# Shaping an antibody Fv against the Pontibacter NlpE-like protein

A lone phenylalanine is the only aromatic residue in this site on the Pontibacter NlpE-like protein, where an acidic helical stretch lies beside a strand rich in branched side chains. All structures and binding outcomes here were computed, and none was tested at the bench.

Target: MKNLLYTTILILMSTLAFSGCQNNADSNEETAEATLIWSGEYMVDGCGFEVEIDGKRFKPENENEIDAAFKVEGELPVIITYEKLGRQLDIRCGLSTQSRAMDAIRIITVKKRT

Starting Fv: VH: QVQLQESGPGLVKPSETLSLTCTVSGGFDSGIKDYWGWIRQPPGKGLEWIGSIDTSGSTNYNPSLKSRVTISVDTSKNQFSLKMNSMTAADTAVYYCARASPEKQGDIYYLLGRPFDYWGQGTLVTVSS VL: QSALTQPPSVSGAPGQRVAISCTGSSANIEGRNRLHWYQQLPRTAPKLLIYGNNKGPSGVPDRFSGSQSGTSASLVITGLQPEDEADYFCQSYDYSLGRAVFGTGTKVTVL

Backbone model:
């Protein structure tokens, strides 16, 4: 009876400590393999950068900071560290009046996958 | 290795225009989107960003100074310049030019923040009659 | 005007630990900005000390460390040395507006 009670308390304490550490250590930063899509400069009716992560498209709010080395026509495999912003961006291209609302991310790091 | 050197007059009369030039040794790298900045520091005080320019000529200015500041770049001379109109005694400061680069470590690009990784030595500009 | 507030001064004896805070406001810092730190020795240009909140360039002693949480950042100097007596500035970059913002500066005095 006493040994079972100690075992139960130890498991609960481990679970609480693990949950506490996870809550305190949680970060909005995520690392993923992704596809960086470059659709050309806005000034020439392009749509800038978009990022595909696990089949979902995201708009990087900080796309202007992405180096020209990543302006590769079409799809570029990358590894990114990013955070989800919890809001959408609607950045329309050319003369289109159609909504292009996408969930927004902030890219922290990017590198090409070879 | 990038080196920056400020040049221009050390003394400016009140109401006149300051004109400074920063020479970039090794020149501008056409493949990198660096920003080239002007920062000033009044004697005994902190740092104030004035503005920045990229090699395409695109500028961003400190809103409090924007009405009297012009920054320009001359890629053929490896230079960028500051003009500041209507100088007053409050504009007496050391003026620095500096490079603000994307953070890069190996093949990883860091997109948040632009540290000023290279600075000129600074040039004192005194506004006095 | 600076949007990043630092204490005007901190002091410590050689070998001690000092910490310098850098705090922004929600009006001037959005989300998880990356902070940079500069050391300015007397009568010299500023030098990049810490970038991206916590990364040191080659040649910066590991007794300098940085951290960031929310709209606040901290520079910590452990094993304080006489040559660490300088002014220290934090800096953020508003990448949506293309603006650099410097902190108010902190003078570190070695007793």
């Amino acid at each position: 009876m006493k040994n079972l009670l100690y075992t139960t308390i130890l498991i609960l304490m481990s679970t609480l400590a693990f949950s506490g550490c996870q809550n305190n250590a949680d970060s909005n930063e995520e690392t993923a393999e992704a596809t960086l899509i470059w659709s050309g400069e806005y000034m020439v009716d392009g749509c800038g950068f978009e990022v595909e992560i696990d089949g979902k498209r995201f708009k990087p709010e900080n796309e202007n900071e992405i180096d020209a080395a990543f302006k590769v026509e079409g799809e570029l495999p990358v590894i990114i560290t990013y955070e989800k912003l919890g809001r959408q961006l609607d950045i329309r291209c050319g003369l289109s009046t159609q909504s292009r609302a996408m969930d927004a991310i902030r890219i922290i790091t990017v590198k090409k996958r070879t | 290795q990038v080196q920056l050197q400020e040049s221009g007059p050390g003394l400016v009369k009140p109401s006149e225009t300051l004109s400074l030039t920063c020479t970039v040794s090794g020149g501008f790298d056409s493949g990198i989107k660096d920003y080239w900045g002007w920062i000033r520091q009044p004697p005994g005080k902190g740092l104030e960003w004035i503005g920045s320019i990229d090699t395409s000529g695109s500028t961003n200015y400190n809103p409090s100074l924007k009405s009297r500041v012009t920054i320009s770049v001359d890629t053929s001379k490896n230079q960028f310049s500051l003009k500041m109109n209507s100088m007053t005694a409050a504009d007496t400061a050391v003026y620095y030019c500096a490079r603000a680069s994307p953070e890069k470590q190996g093949d990883i690009y860091y997109l948040l923040g632009r540290p000023f990784d290279y600075w000129g030595q600074g040039t004192l500009v005194t506004v006095s009659s | 005007q600076s949007a990043l507030t630092q204490p005007p001064s901190v002091s410590g004896a050689p070998g001690q630990r000092v910490a310098i805070s850098c705090t922004g406001s929600s009006a001037n810092i959005e989300g998880r900005n990356r902070l940079h730190w500069y050391q300015q020795l007397p009568r010299t240009a500023p030098k990049l000390l810490i970038y991206g909140n916590n990364k040191g360039p080659s040649g910066v002693p590991d007794r300098f460390s940085g951290s960031q949480s929310g709209t606040s950042a901290s520079l910590v100097i452990t094993g304080l040395q006489p040559e660490d007596e300088a002014d220290y500035f934090c800096q953020s970059y508003d990448y949506s507006l293309g603006r650099a913002v410097f902190g108010t500066g902190t003078k570190v005095t070695v007793l």

Binder residues carry H: or L: for the heavy or light chain, and target residues have no prefix. Numbering is sequential along each chain rather than by an antibody scheme.

In the starting model, CDR-H3 ran along the target strand from R106 to K111, with H:Y109 against that phenylalanine, F70. Salt bridges joined H:R114 to E65 and L:R32 to E83.

## 1. L:Y95W

With L:Y95W, predicted affinity fell sharply. The CDR-L3 tyrosine had rested against N62 and E65, whereas tryptophan only grazed R106 in a shifted pose. The larger indole probably could not settle where the phenol had.

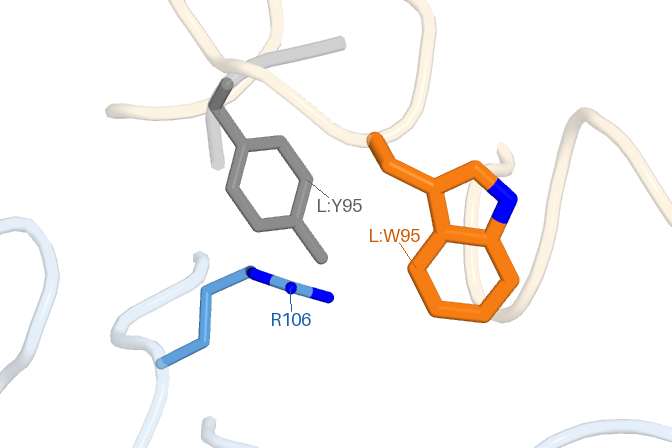
L:Y95W near R106, with the old binder overlaid on the new pose, the old side chain gray, the new one orange and the target blue. Each close-up shows one of several predicted models, with close polar atoms joined by dashes; the text goes by what most predictions agree on, which may be fewer bonds.

## 2. H:G31R

H:G31R made the Fv a far looser partner in the prediction. This CDR-H1 glycine had just brushed D67, and although arginine might seem to suit an aspartate, no reliable pose emerged. The loop may need glycine's backbone freedom.

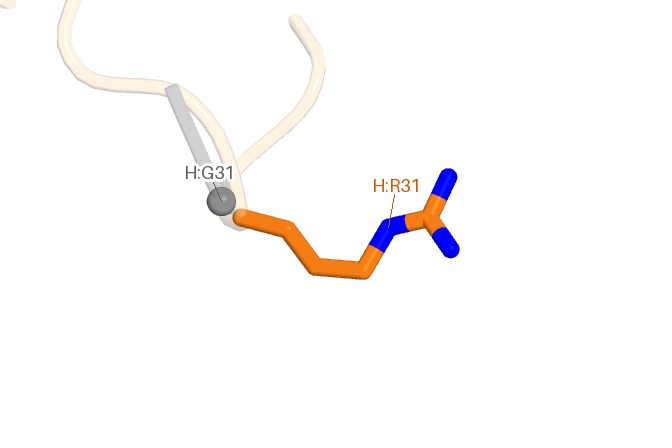
H:G31R overlaid on the earlier pose, with no target residue close enough to draw.

## 3. H:L111W

After H:L111W, the binder showed a large computed loss of affinity. This CDR-H3 leucine had nestled among E65, I66, I107 and V110, its backbone hydrogen-bonded to that of I108. Tryptophan left the placement uncertain, presumably because it overfilled the pocket between helix and strand.

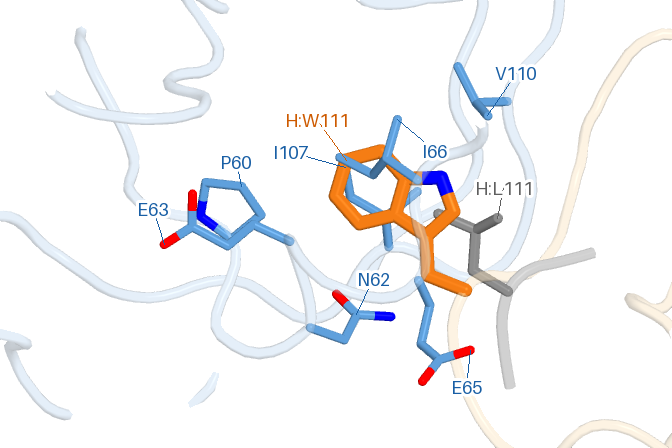
H:L111W overlaid on the earlier pose among residues including E65, I66, I107 and V110.

## 4. H:S101G

Under H:S101G, the modelled interaction was strongly disfavoured. The serine had no lasting target contact, yet the variant could not be placed with confidence. Contacts do not explain this, though glycine may have loosened CDR-H3.

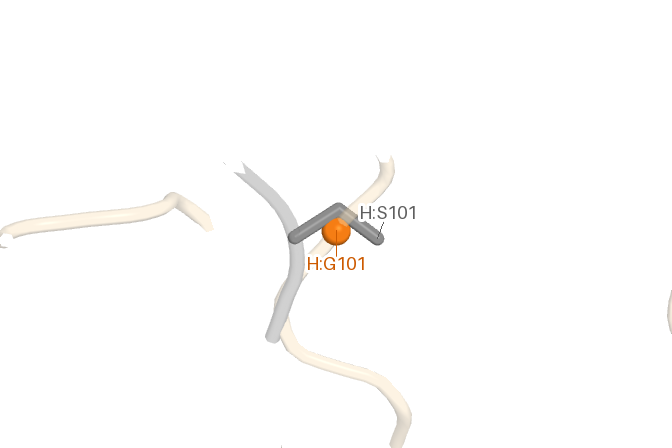
H:S101G overlaid on the earlier pose, with no target residue within drawing range.

## 5. H:I108E

With H:I108E, predicted affinity dropped steeply. The CDR-H3 isoleucine had lain across T109 and K111, and glutamate gave no dependable complex. Any attraction to the lysine apparently failed to replace that nonpolar contact.

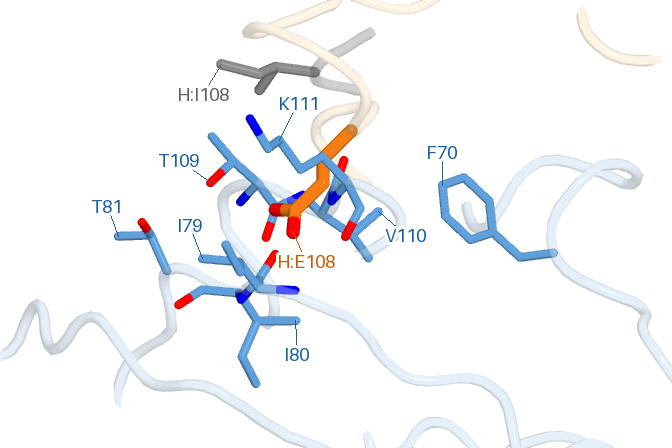
H:I108E overlaid on the earlier pose near residues including T109, V110 and K111.

## 6. H:L111I

H:L111I left the target with a much looser predicted partner. Isoleucine kept the backbone hydrogen bond and still met E65, I107 and V110, but the pose shifted and it touched I108 in place of I66. Branching nearer the backbone seems to fit this pocket poorly, even at equal size.

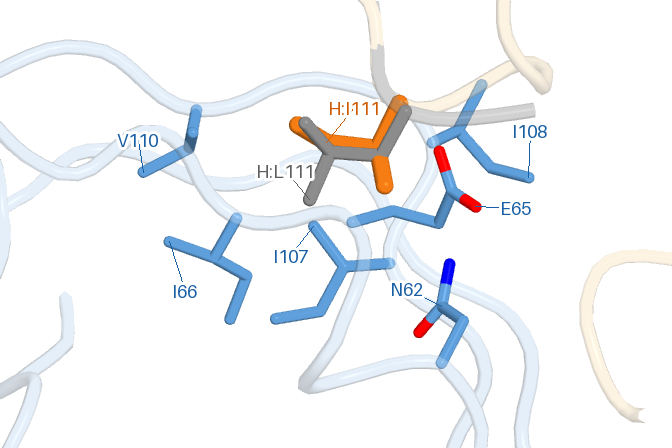
H:L111I among N62, E65, I66, I107, I108 and V110.

## 7. L:R34Q

After L:R34Q, computed affinity was far below that of the best design so far. This CDR-L1 arginine had no persistent target contact, so no lost pairing explains why the pose became unreliable. Its charge may have helped near an acidic target.

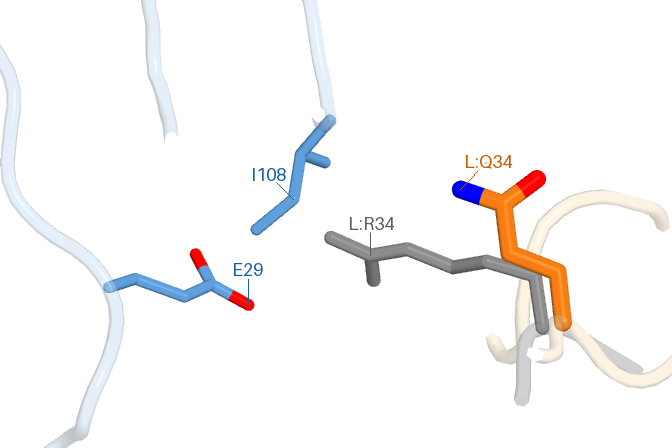
L:R34Q overlaid on the earlier pose near E29 and I108.

## 8. H:Y110W

H:Y110W heavily disfavoured binding in the model. Tyrosine had leaned on T109 from the middle of CDR-H3, and tryptophan yielded no trustworthy arrangement. Its bulk may have disturbed the neighbouring H:Y109 and H:L111, both of which paired with the target backbone.

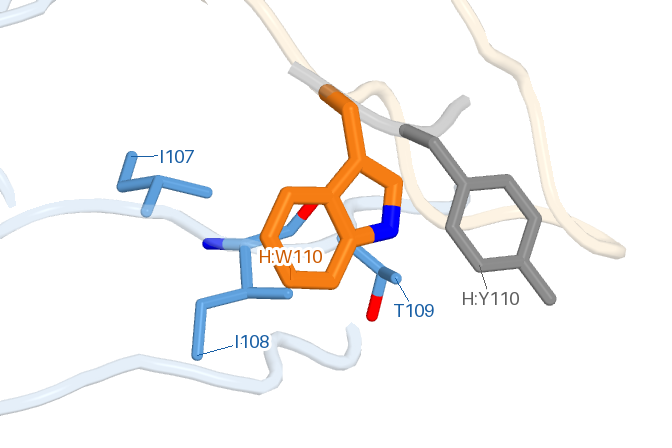
H:Y110W overlaid on the earlier pose beside I107, I108 and T109.

## 9. H:L111P

With H:L111P, predicted affinity fell a long way, and no convincing pose remained. Proline lacks an amide hydrogen and constrains the backbone, so it probably compromised the pairing with I108 while also leaving the leucine's pocket underfilled.

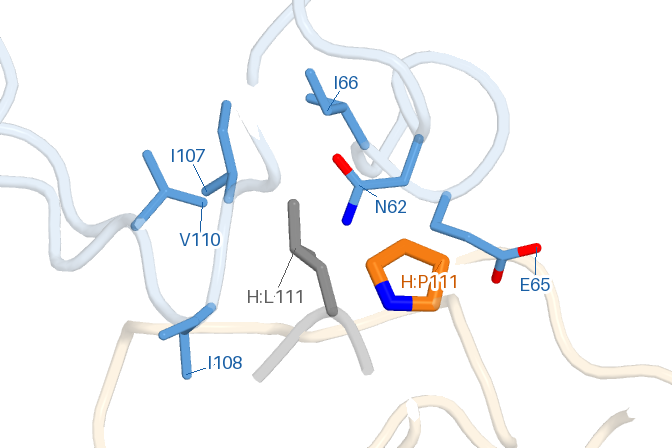
H:L111P overlaid on the earlier pose near residues including I66, I107, I108 and V110.

## 10. H:L111D

H:L111D produced a far weaker partner by computation, with no well-defined binding mode. In the leucine's place, a carboxylate would be buried against I66, I107 and V110 and beside the like-charged E65, which is likely to be costly on both counts.

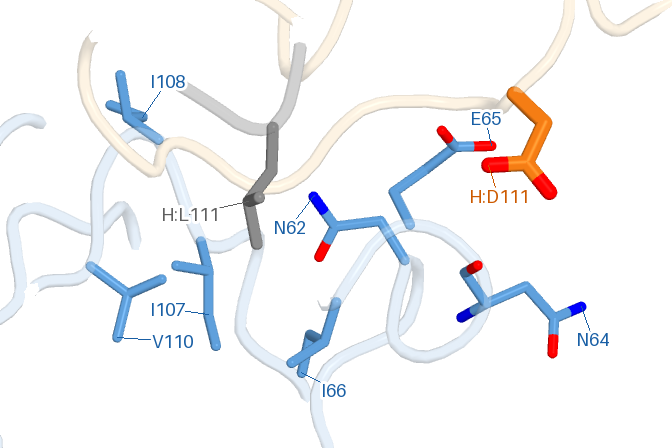
H:L111D overlaid on the earlier pose near residues including E65, I66, I107 and V110.

## 11. H:G31D

After H:G31D, the predicted loss of affinity was large, and the binder's position became doubtful. Repulsion from D67, which glycine had grazed, is conceivable, but arginine fared badly too. A need for glycine's small size or flexibility fits both results.

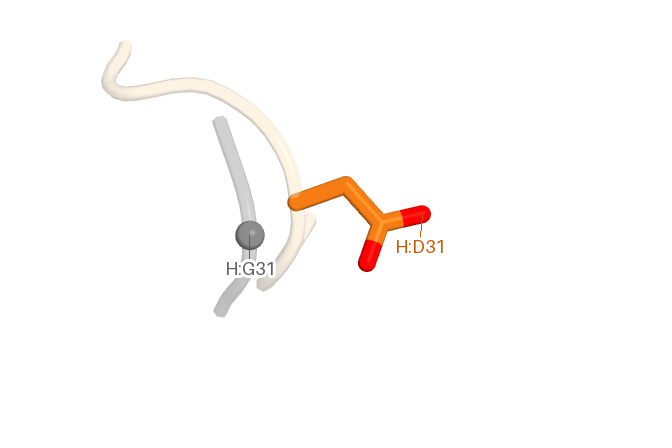
H:G31D overlaid on the earlier pose, with no target residue near enough to show.

## 12. H:I32G

Under H:I32G, the modelled interaction was favoured, and this variant became the best design so far. The CDR-H1 isoleucine had only skimmed D67; glycine made no regular contact, and the pose shifted. The gain was therefore probably indirect, with a smaller, more flexible loop letting the Fv reseat. The change was carried forward.

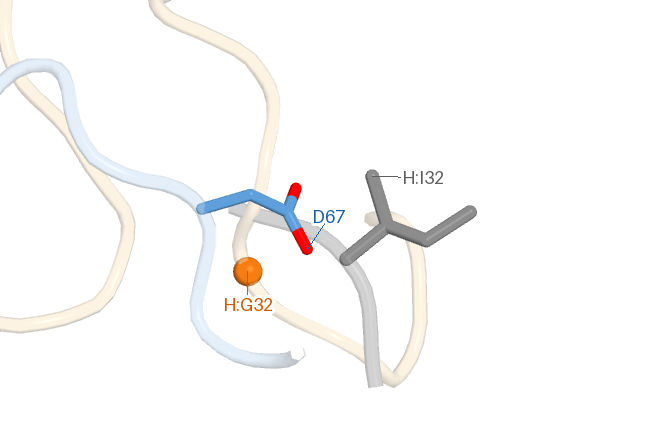
H:I32G beside D67.

## 13. H:D54Y

With H:D54Y added, predicted affinity fell markedly. The CDR-H2 aspartate had not engaged the target consistently, while tyrosine lay against N64 and hydrogen-bonded to its backbone. However, the pose moved and H:Y35 lost its contact with E65. That rearrangement apparently cost more than the new bond gave, even though it also ended a like-charge approach between L:E30 and D26.

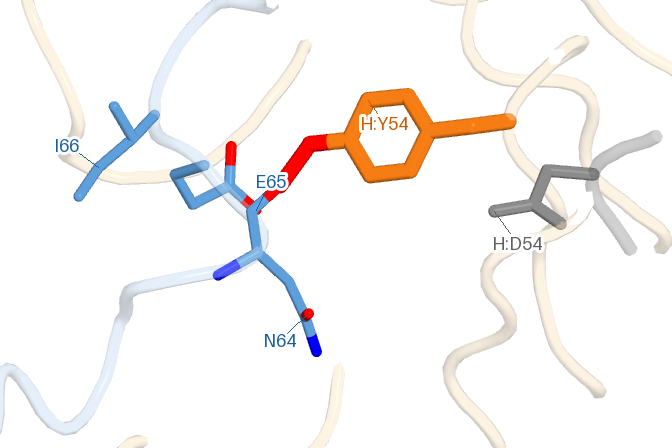
H:D54Y beside N64, E65 and I66.

## 14. L:Y95V

L:Y95V made the Fv a tighter predicted partner and joined H:I32G in the best design so far. By this stage the tyrosine rested on R106, and valine kept that contact as the pose shifted. With no new partner gained, a compact side chain may simply have allowed better seating.

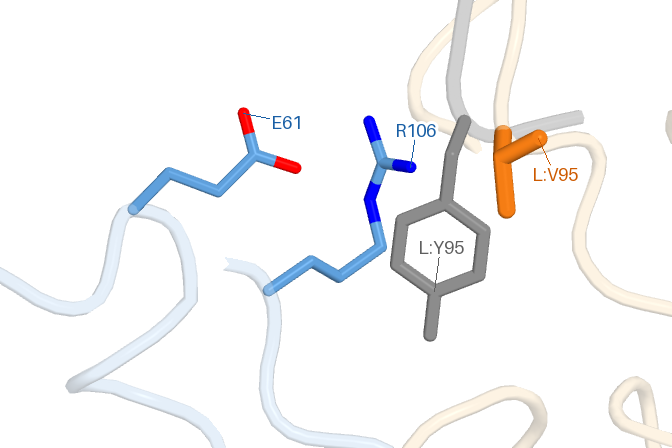
L:Y95V near E61 and R106.

## 15. L:V95W

After L:V95W, the binder showed a large predicted loss of affinity against the best design so far. Tryptophan still met R106 and even added a hydrogen bond involving backbone, but the pose moved again. Together with the first variant, this suggests that bulk here outweighs an extra contact.

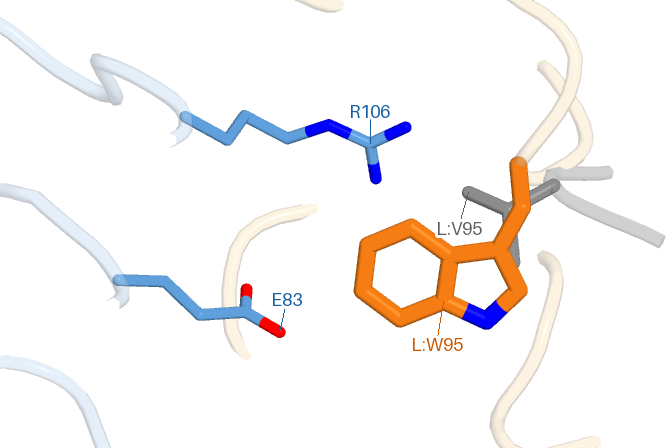
L:V95W near E83 and R106, with the old binder overlaid on the new pose.

## 16. H:L111V

H:L111V strongly disfavoured the computed interaction. Leucine now touched I108 as well as E65, I66, I107 and V110, and valine gave no credible pose. Shorter, and branched near the backbone like isoleucine, it probably could not reach across the pocket.

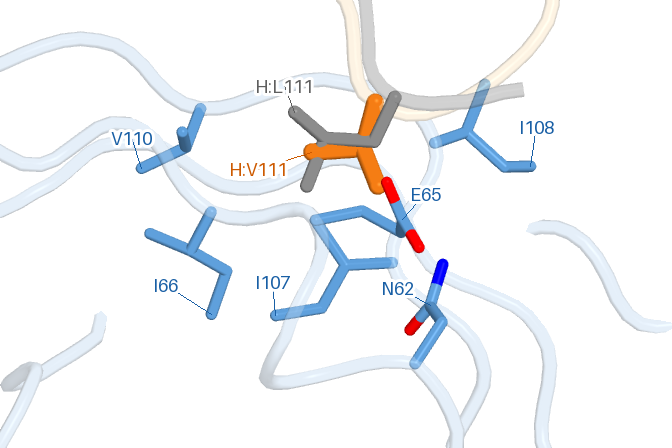
H:L111V among N62, E65, I66, I107, I108 and V110.

## 17. H:I108E

With H:I108E, now tried alongside both retained changes, predicted affinity again fell sharply. Isoleucine had still covered T109 and K111, and glutamate again left the pose unresolved. The apparent preference for a nonpolar side chain thus held in both backgrounds.

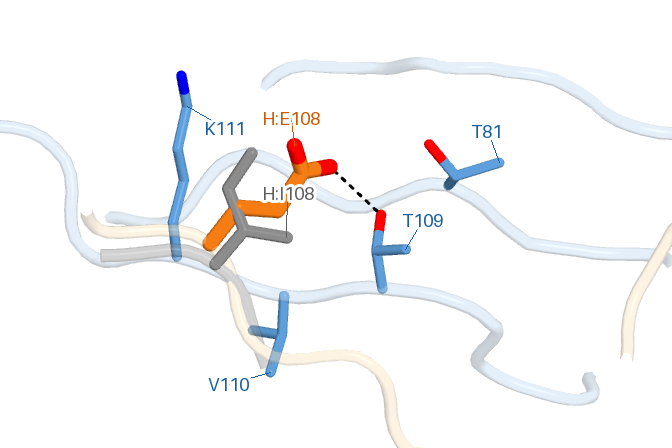
H:I108E near T81, T109, V110 and K111.

## The final design

The best design overall carried H:I32G and L:Y95V. It was predicted to bind far better than the start, with a confidently modelled interface.

Final Fv: VH: QVQLQESGPGLVKPSETLSLTCTVSGGFDSGGKDYWGWIRQPPGKGLEWIGSIDTSGSTNYNPSLKSRVTISVDTSKNQFSLKMNSMTAADTAVYYCARASPEKQGDIYYLLGRPFDYWGQGTLVTVSS VL: QSALTQPPSVSGAPGQRVAISCTGSSANIEGRNRLHWYQQLPRTAPKLLIYGNNKGPSGVPDRFSGSQSGTSASLVITGLQPEDEADYFCQSYDVSLGRAVFGTGTKVTVL

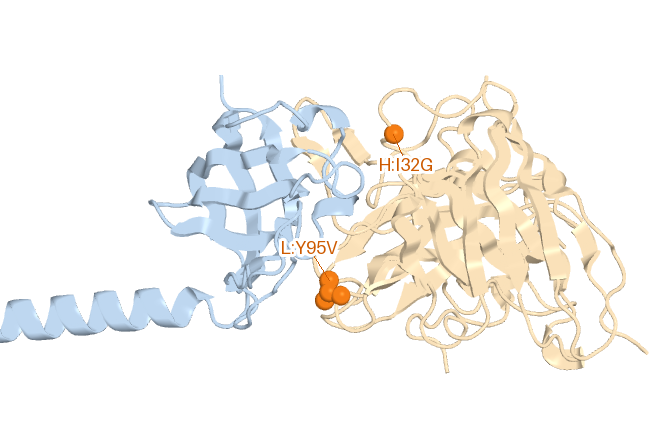
The whole final complex, with the target pale blue, the binder pale orange and the side chains that differ from the start as orange spheres.

## What this target wants

The predictions favour a CDR-H3 paired with the target strand, through backbone hydrogen bonds from H:Y109 to V110 and from H:L111 to I108. Leucine suited H:111 better than any larger, shorter, differently branched or charged residue tried. H:108 favoured nonpolar isoleucine over glutamate against T109 and K111, and H:110 favoured tyrosine over tryptophan against T109.

Several supporting contacts were never varied, so their necessity is untested. H:Y109 lay against D67 and F70, and H:L112 against R106 and I108. H:R114 and L:R32 supplied positive charge for E65 and E83. In the final model, H:Y35 hydrogen-bonded to E65 and the N64 backbone, while H:K33 rested on D67.

At the edges, the predictions favour small residues: glycine at H:31 and H:32, and valine at L:95. They argue against adding aromatic bulk at L:95 or H:54, even for a new hydrogen bond. They also favour keeping H:S101 and L:R34, which appeared to matter despite having no steady contact with the target.